# Fitting an antibody to the arginine-rich face of a phage protein

One arginine on a helix of the target sits in mixed company: the starting antibody meets it with acidic side chains, yet also places an arginine of its own close by. The target is a phage tail assembly chaperone-like domain-containing protein, and the binder is an antibody Fv.

Target sequence: MFASKSTRGFYDAEIHGVSLIPDDAIEISAEYHAELLAGESEGKIITWRDDGLPVLVDPPPPSDEVLAAVERAWRDQRLSETDGVVARHRDEQEEGSEATLAARQYSELQAYRRALRNWPESGEFPLIDHRPAAPPWLAEQTQ

Starting antibody: VH: QVQLVQSGAEVKKPGSSVKVSCKASGGTFTDDDVHWVRQAPGQGLEWIGRIDPDDGGTNYNQKFKGRATITADKSTSTAYMELSSLRSEDTAVYYCARGGFDVDGFLAYWGQGTLVTVSS VL: QIQLTQSPSSLSASVGDRVTITCSASSSVEDLYWYQQKPGKAPKAWIYYADKLASGVPSRFSGSGSGTDYTLTISSLQPEDFATYYCQQAWYIPHTFGGGTKVEIK

This is the structural model for those sequences.
Amino acid sequence: MFASKSTRGFYDAEIHGVSLIPDDAIEISAEYHAELLAGESEGKIITWRDDGLPVLVDPPPPSDEVLAAVERAWRDQRLSETDGVVARHRDEQEEGSEATLAARQYSELQAYRRALRNWPESGEFPLIDHRPAAPPWLAEQTQ
Amino acid sequence: QVQLVQSGAEVKKPGSSVKVSCKASGGTFTDDDVHWVRQAPGQGLEWIGRIDPDDGGTNYNQKFKGRATITADKSTSTAYMELSSLRSEDTAVYYCARGGFDVDGFLAYWGQGTLVTVSS
Amino acid sequence: QIQLTQSPSSLSASVGDRVTITCSASSSVEDLYWYQQKPGKAPKAWIYYADKLASGVPSRFSGSGSGTDYTLTISSLQPEDFATYYCQQAWYIPHTFGGGTKVEIK
Repeated sequence: MFASKSTRGFYDAEIHGVSLIPDDAIEISAEYHAELLAGESEGKIITWRDDGLPVLVDPPPPSDEVLAAVERAWRDQRLSETDGVVARHRDEQEEGSEATLAARQYSELQAYRRALRNWPESGEFPLIDHRPAAPPWLAEQTQ
Repeated sequence: QVQLVQSGAEVKKPGSSVKVSCKASGGTFTDDDVHWVRQAPGQGLEWIGRIDPDDGGTNYNQKFKGRATITADKSTSTAYMELSSLRSEDTAVYYCARGGFDVDGFLAYWGQGTLVTVSS
Repeated sequence: QIQLTQSPSSLSASVGDRVTITCSASSSVEDLYWYQQKPGKAPKAWIYYADKLASGVPSRFSGSGSGTDYTLTISSLQPEDFATYYCQQAWYIPHTFGGGTKVEIK
């Protein structure tokens, strides 16, 4: 098996013929080639050293724009998941029905949703470790 | 600092409509509900309704539900209350008020009030 | 709808007096709020969650109560405290206010 830096490709002498292998190609084992392909399928990137040897490296970190988009989507999903809880509470207030949430639970929910709406404008955005924290009781209400 | 500035006093004839504006400044307009409360001369306070400026959701006092319309415009940070089919007993100071302190329904910030006089 | 009955409707008191105002709800409410209003002015946020003072409210004010019975107390009345006080419930729709208690100079 041959790897060429100039073409960034892999060649097999039995398939491509020796005359079609680029002049800069170096020989690599079939096992090494399989390792490169396995690493690429796991999200690593194949790059070529100055001596022509292909190696695996980690991909560059996501851009700030990508991180921001992920955090906005996360925020939107959390708001969407709690819309039903708000709607139920408003209906209970309107009907005079026995409320599912205590007054302070509903106020905590509204504070959480406000923090979510303002997450992109916070100084901690888009740092995942600084996401607004949900009230502990909320998980029982969104099922 | 949160401030609410309302439109000026109005004199209306019975059967007409009035639309009072409430421009918010300071803070984030979509963070808290805007409520409307009125006070007839020499009388107490009466809740008309509220709006969530984020999703436009409203609740009304059933006394006004056929006549009152509460709206909000995010782009101008302004809430509105329109009251139709006016009667002389609708003569009052109309206040907008805004939530705060992370306390649902607590009216933390108030506008200066708008006197609406309904007379023939 | 929840009716809030304030007592007394008015009172006269001297500077330095202890003043107590009551608010009774027709049915249990989770929490109750209080507002101060001076003539010609908008109401001001005063007490929330029955006993928490809004920003800038002097410590001579306190609130207490739960369920149907709530109180606002001024421990030593000052000249700037002469006003009308309203209670409010916002747990049920429509939100409702008490009729007010006017505190006047004796």

All structures and binding effects described here are computed predictions, not measurements. Numbering runs sequentially along each chain, without a standard antibody scheme. Antibody residues are labelled heavy-chain or light-chain, and all others, including that arginine, Arg90, belong to the target. Each design is built on and compared with the baseline, the best design so far, and its changes carry forward only if it ranks better.

## Around target Arg90, Gln93 and Glu94

Design 1 combines heavy-chain Asn59His/light-chain Trp91Tyr. The asparagine hydrogen-bonds to target Glu94, and the tryptophan rests against Ala99, Ala102 and Ala103. The pair ranks about level with the baseline. The histidine lies against Arg90 and Glu94, while the tyrosine keeps Ala99 and Ala103 and makes a backbone hydrogen bond to Gln93. Heavy-chain Arg50 also bonds to Gln93, so gains and losses may cancel.

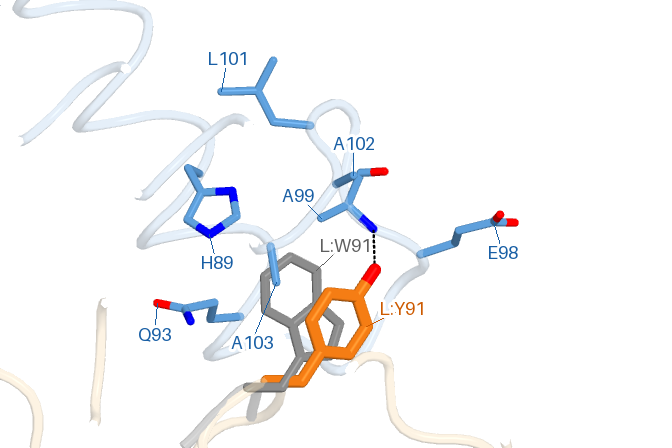
Light-chain Trp91Tyr near target Gln93, Ala99 and Ala103, with the old side chain gray, the new one orange and target residues blue. Dashes in these pictures mark polar contacts in a single prediction; only those that persist from model to model count as bonds in the text.

Design 2 makes heavy-chain Arg50Gln/light-chain Tyr49His. The arginine sits near the like charge of target Arg90, and the tyrosine contacts Arg104 and hydrogen-bonds to Ser107. This design ranks worse. No reliable binding arrangement emerges, so contacts cannot show which change is responsible.

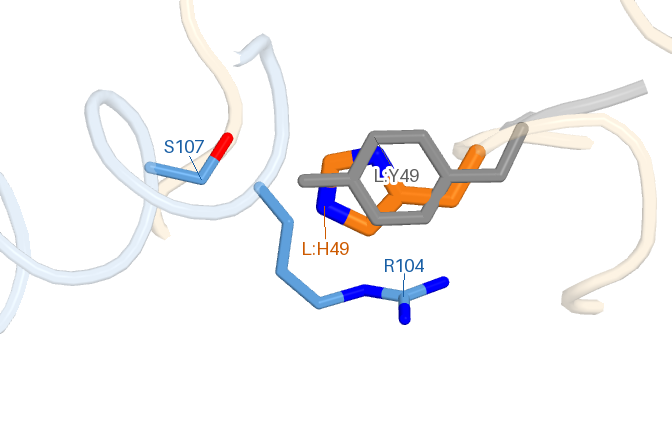
Light-chain Tyr49His beside target Arg104 and Ser107.

In design 3, heavy-chain Asp52Ile/light-chain Ile93Met replaces an aspartate salt-bridged to target Arg90 and an isoleucine lying against Gln93 and Glu94. The ranking is essentially unchanged. The new isoleucine still touches Arg90, and the methionine preserves the old contacts, including a hydrogen bond between backbones at Gln93. Nonpolar contact may make up for the missing salt bridge.

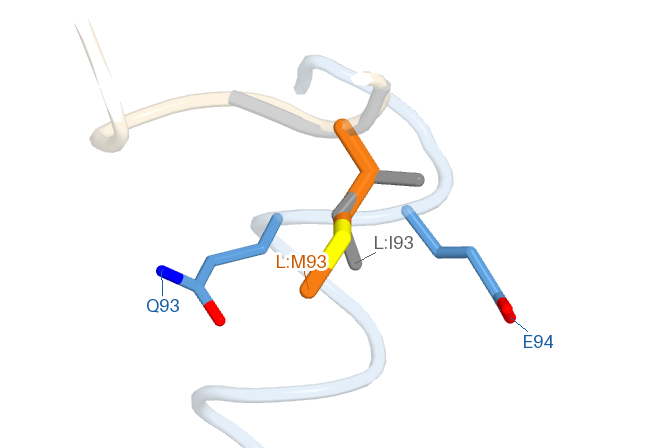
Light-chain Ile93Met beside target Gln93 and Glu94.

Design 4, heavy-chain Arg50Gly/Asp55Gly, removes both the positive charge near target Arg90 and an aspartate that pairs with it. It comes out behind in the prediction, and the antibody cannot be placed with confidence. The lost salt bridge or the added flexibility of glycine could be the cause.

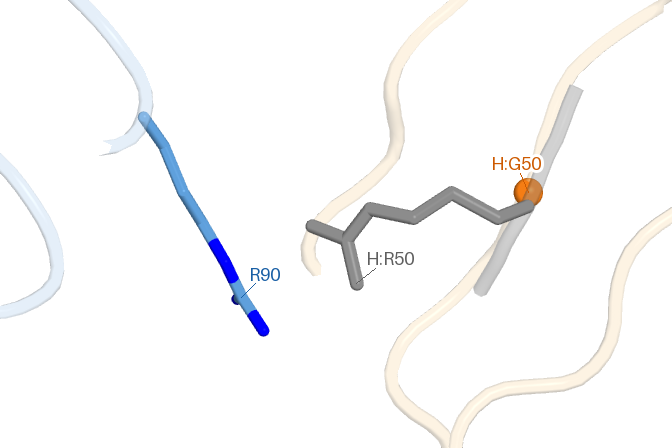
Heavy-chain Arg50Gly next to target Arg90.

## The helix from target Tyr106 to Arg117

Design 5 introduces heavy-chain Asp32Asn/Asp54Tyr, where the aspartates form salt bridges with target Arg114 and Arg117, respectively. It ranks better and becomes the baseline. The asparagine only grazes Arg114, while the tyrosine lies against Arg117. An aromatic ring offers arginine a broad surface without the cost of stripping water from a carboxylate, which may help, although neither change is tested alone.

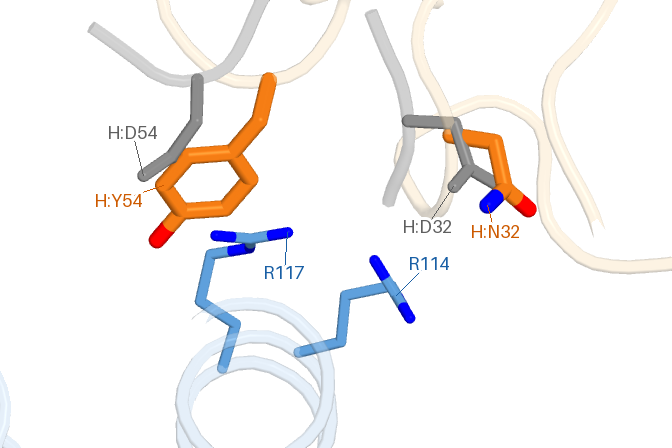
Heavy-chain Asp32Asn/Asp54Tyr with target Arg114 and Arg117.

Design 6 is heavy-chain Asp104Arg/light-chain Lys52Arg. The aspartate sits against target Tyr106 and makes a backbone hydrogen bond to Ser107, whereas the lysine has no consistent contact. The design falls far behind in the prediction and yields no dependable complex. A long, positive side chain plausibly fits poorly on this arginine-rich helix, though the light-chain change may contribute.

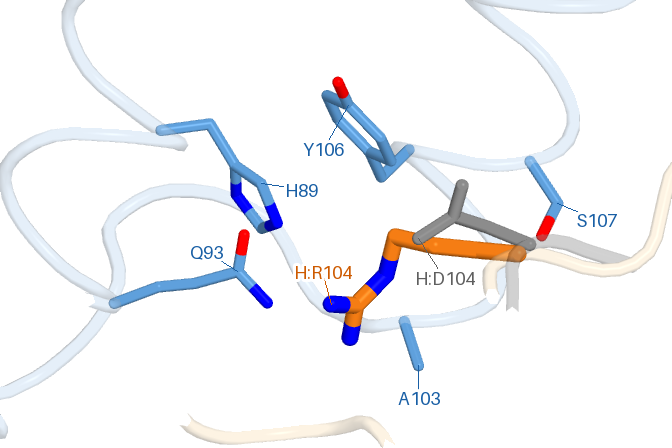
Heavy-chain Asp104Arg near target Ala103, Tyr106 and Ser107.

## Light-chain CDR3 and heavy-chain CDR1 and CDR2

Design 7 makes light-chain Ala90Tyr/Trp91Gln. In this baseline both old residues make backbone hydrogen bonds to target Gln93, and the tryptophan covers His89, Ala99, Ala102 and Ala103. The pair comes out ahead in the prediction and is carried forward. The tyrosine keeps its backbone bond, but the glutamine only brushes Gln93, and heavy-chain Asn59 loses its bond to Glu94. These contacts do not explain the gain.

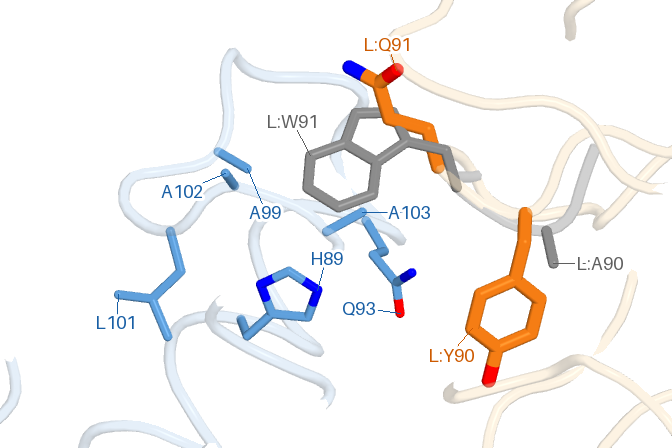
Light-chain Ala90Tyr/Trp91Gln near target His89, Gln93, Ala99 and Ala103.

Design 8, heavy-chain Thr30Lys/Tyr54Glu, alters a threonine with a backbone hydrogen bond to target Arg117 and the tyrosine resting on that arginine. It ranks worse. The lysine scarcely reaches Arg117, and the glutamate touches it without forming a salt bridge. Losing the ring or the backbone bond seems to outweigh a restored bond from heavy-chain Asn59 to target Glu94.

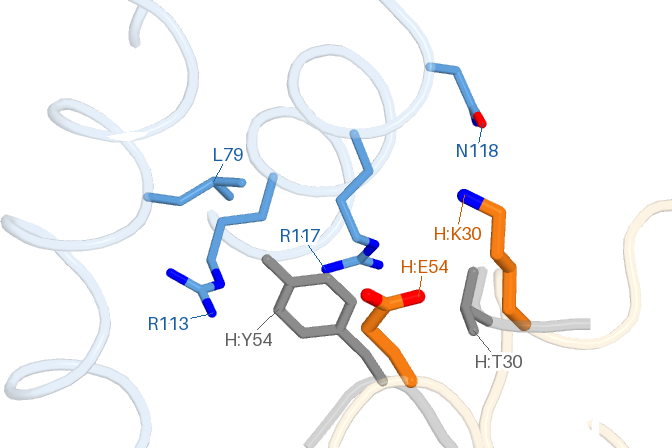
Heavy-chain Thr30Lys/Tyr54Glu with target Leu79, Arg117 and Asn118.

Design 9 brings in heavy-chain Gly57Phe/light-chain Gln91Tyr, where the old residues make only glancing contact with target Arg90 and Gln93, respectively. It ranks better, and both changes join the baseline. The phenylalanine settles against Arg90. The tyrosine fits among His89, Glu92, Gln93 and Ala99, bonding through its backbone to Gln93 and also to the backbone of Ser97. Light-chain Tyr90 and Ile93 lose their bonds to target Gln93, while heavy-chain Asn59 regains Glu94. The rings probably fill underused space, but their shares of the gain cannot be separated.

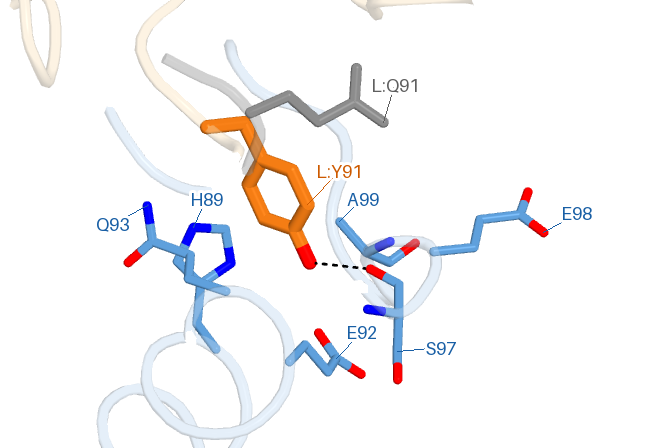
Light-chain Gln91Tyr among target His89, Glu92, Gln93, Ser97 and Ala99.

In design 10, heavy-chain Phe57Thr/light-chain Tyr91His replaces the ring on target Arg90 and the ring reaching from His89 to Ser97. The result ranks far worse. The threonine finds no lasting contact and the histidine just skims Gln93, although its neighbours recover their backbone bonds to that residue. The smaller side chains appear unable to span the same space.

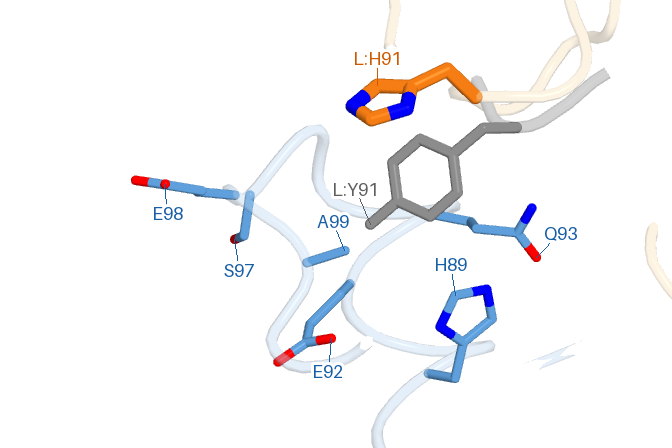
Light-chain Tyr91His among target His89, Glu92, Gln93 and Ser97.

Design 11 applies heavy-chain Phe57Gly/light-chain Ile93Leu to residues touching target Arg90 and Gln93, respectively. The prediction puts it behind the baseline. The glycine has no stable contact, and the leucine meets Gln93 and Glu94. Despite gains elsewhere, light-chain Tyr91 loses its packing against target Glu92 and Gln93 and its bond to Ser97. Either that shift or the missing phenylalanine could account for the decline.

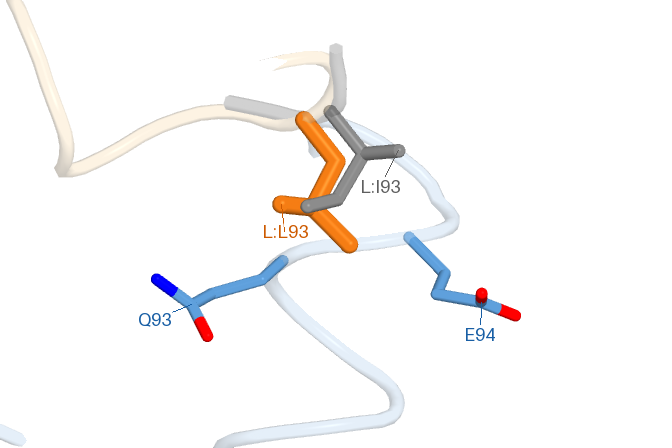
Light-chain Ile93Leu beside target Gln93 and Glu94.

Design 12, heavy-chain Tyr54Asp/light-chain Tyr91Trp, returns the tyrosines at target Arg117 and near Ser97 to the starting residues. It ranks worse. The aspartate recovers its salt bridge with Arg117, while the tryptophan contacts only Ala99 and Ala103. Salt bridges alone are evidently a poor guide here, and the bulkier ring may fit less well beside His89 and Glu92.

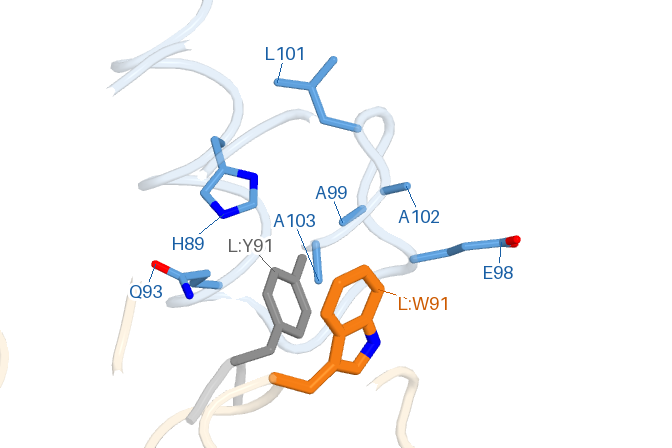
Light-chain Tyr91Trp near target His89, Gln93, Ala99 and Ala103.

Design 13 makes heavy-chain Asp31Asn/Tyr54Phe. The aspartate touches target Arg114 and hydrogen-bonds to Asn118, and the tyrosine lies on Arg117. This pair comes out behind in the prediction. Both new residues keep their arginine contacts, but the Asn118 bond disappears, as does the backbone bond from heavy-chain Thr30 to target Arg117. The aspartate's charge, the tyrosine's hydroxyl or both may help position these loops.

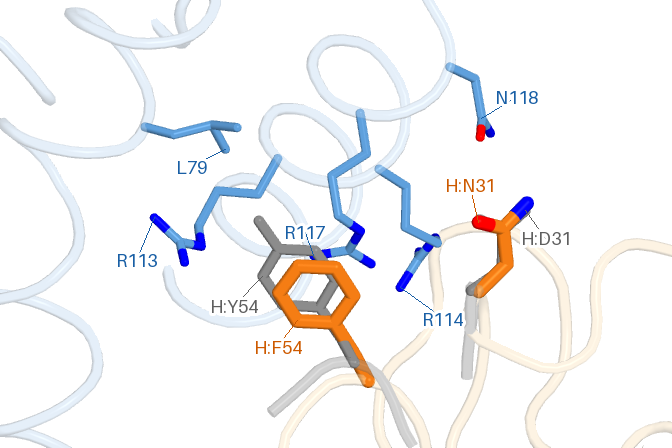
Heavy-chain Asp31Asn/Tyr54Phe with target Arg114, Arg117 and Asn118.

Design 14, heavy-chain Arg50Lys/light-chain Tyr91Phe, changes the positive residue near target Arg90 and the tyrosine bonded to Ser97. It ranks roughly even with the baseline, which stays in place. The lysine lightly touches Gln93, and the phenylalanine retains the tyrosine's contacts except the Ser97 bond. This suggests that the ring matters more than its hydroxyl, though new light-chain contacts elsewhere may compensate.

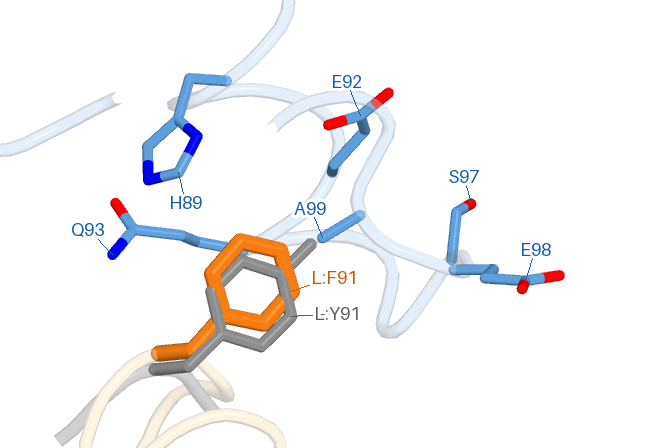
Light-chain Tyr91Phe among target His89, Glu92, Gln93, Ser97 and Ala99.

## Heavy-chain CDR3 and target Ser107

Design 15 is heavy-chain Phe57Gly/Val103Asp. The phenylalanine rests on target Arg90, and the valine makes marginal contact with Ser107. The design comes out far behind in the prediction. The glycine hardly reaches Arg90, while the new aspartate hydrogen-bonds to Ser107. Heavy-chain Asp102 loses target Ala111 and Arg114, and heavy-chain Asp104 leaves Tyr106 and pairs with Arg114. A third consecutive aspartate may rearrange the loop, compounding the loss of the ring.

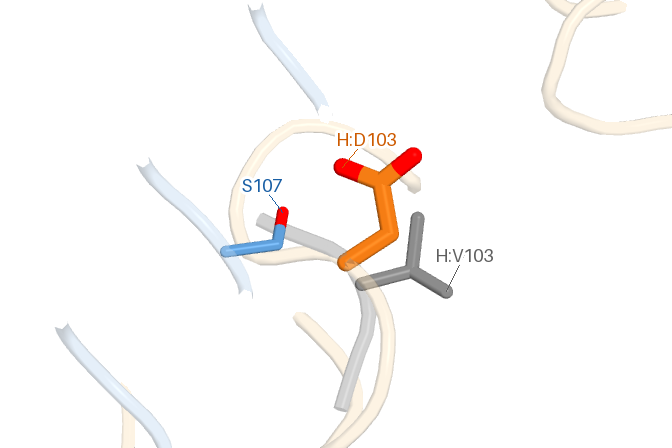
Heavy-chain Val103Asp beside target Ser107.

Design 16 combines heavy-chain Asp104Leu/light-chain Ile93Asn. The aspartate lies against target Tyr106 and Ser107, with a backbone hydrogen bond to the latter, and the isoleucine touches Gln93. It ranks far worse, with no trustworthy structure to inspect. Together with design 6, this suggests that the aspartate is important, although a second change accompanies it each time.

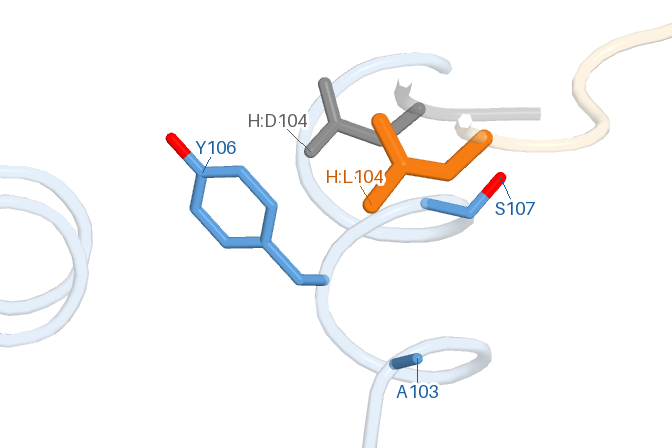
Heavy-chain Asp104Leu near target Ala103, Tyr106 and Ser107.

## The interface as a whole

Design 9 is the best overall and ranks far better than the starting antibody, with a confidently predicted interface. It carries heavy-chain Asp32Asn/Asp54Tyr/Gly57Phe and light-chain Ala90Tyr/Trp91Tyr.

Its sequence: VH: QVQLVQSGAEVKKPGSSVKVSCKASGGTFTDNDVHWVRQAPGQGLEWIGRIDPYDGFTNYNQKFKGRATITADKSTSTAYMELSSLRSEDTAVYYCARGGFDVDGFLAYWGQGTLVTVSS VL: QIQLTQSPSSLSASVGDRVTITCSASSSVEDLYWYQQKPGKAPKAWIYYADKLASGVPSRFSGSGSGTDYTLTISSLQPEDFATYYCQQYYYIPHTFGGGTKVEIK

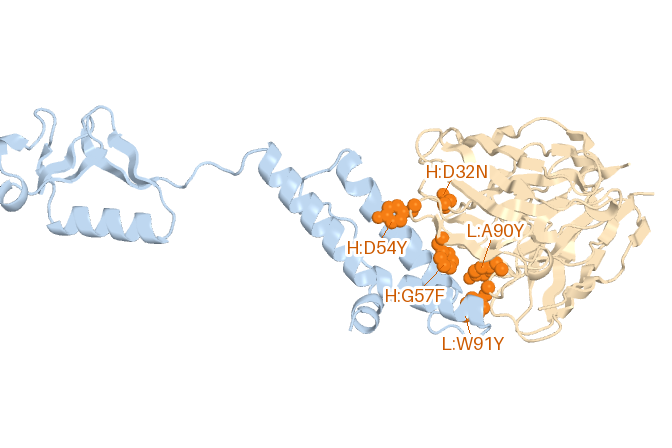
The whole final complex, with the target pale blue, the antibody pale orange and side chains that differ from the start as orange spheres.

The predictions favor aromatic rings alongside acidic residues on this target's arginines. Heavy-chain Phe57 covers target Arg90 beside salt bridges from heavy-chain Asp52 and Asp55, and heavy-chain Tyr54 lies on target Arg117. At light-chain position 91, they favor tyrosine or phenylalanine against target His89, Glu92, Gln93 and Ala99. That preference seems to depend on its surroundings, since the same tyrosine brings no net gain in design 1.

They also favor keeping heavy-chain Asp31, Asp102 and Asp104 along the target helix from Tyr106 to Asn118, and probably a positive residue at heavy-chain position 50. Because all changes come in pairs, these single-position preferences remain inferences. On that evidence, the heavy-chain choices to avoid are a small residue at 57, an acid at 54 or 103, and arginine or leucine at 104.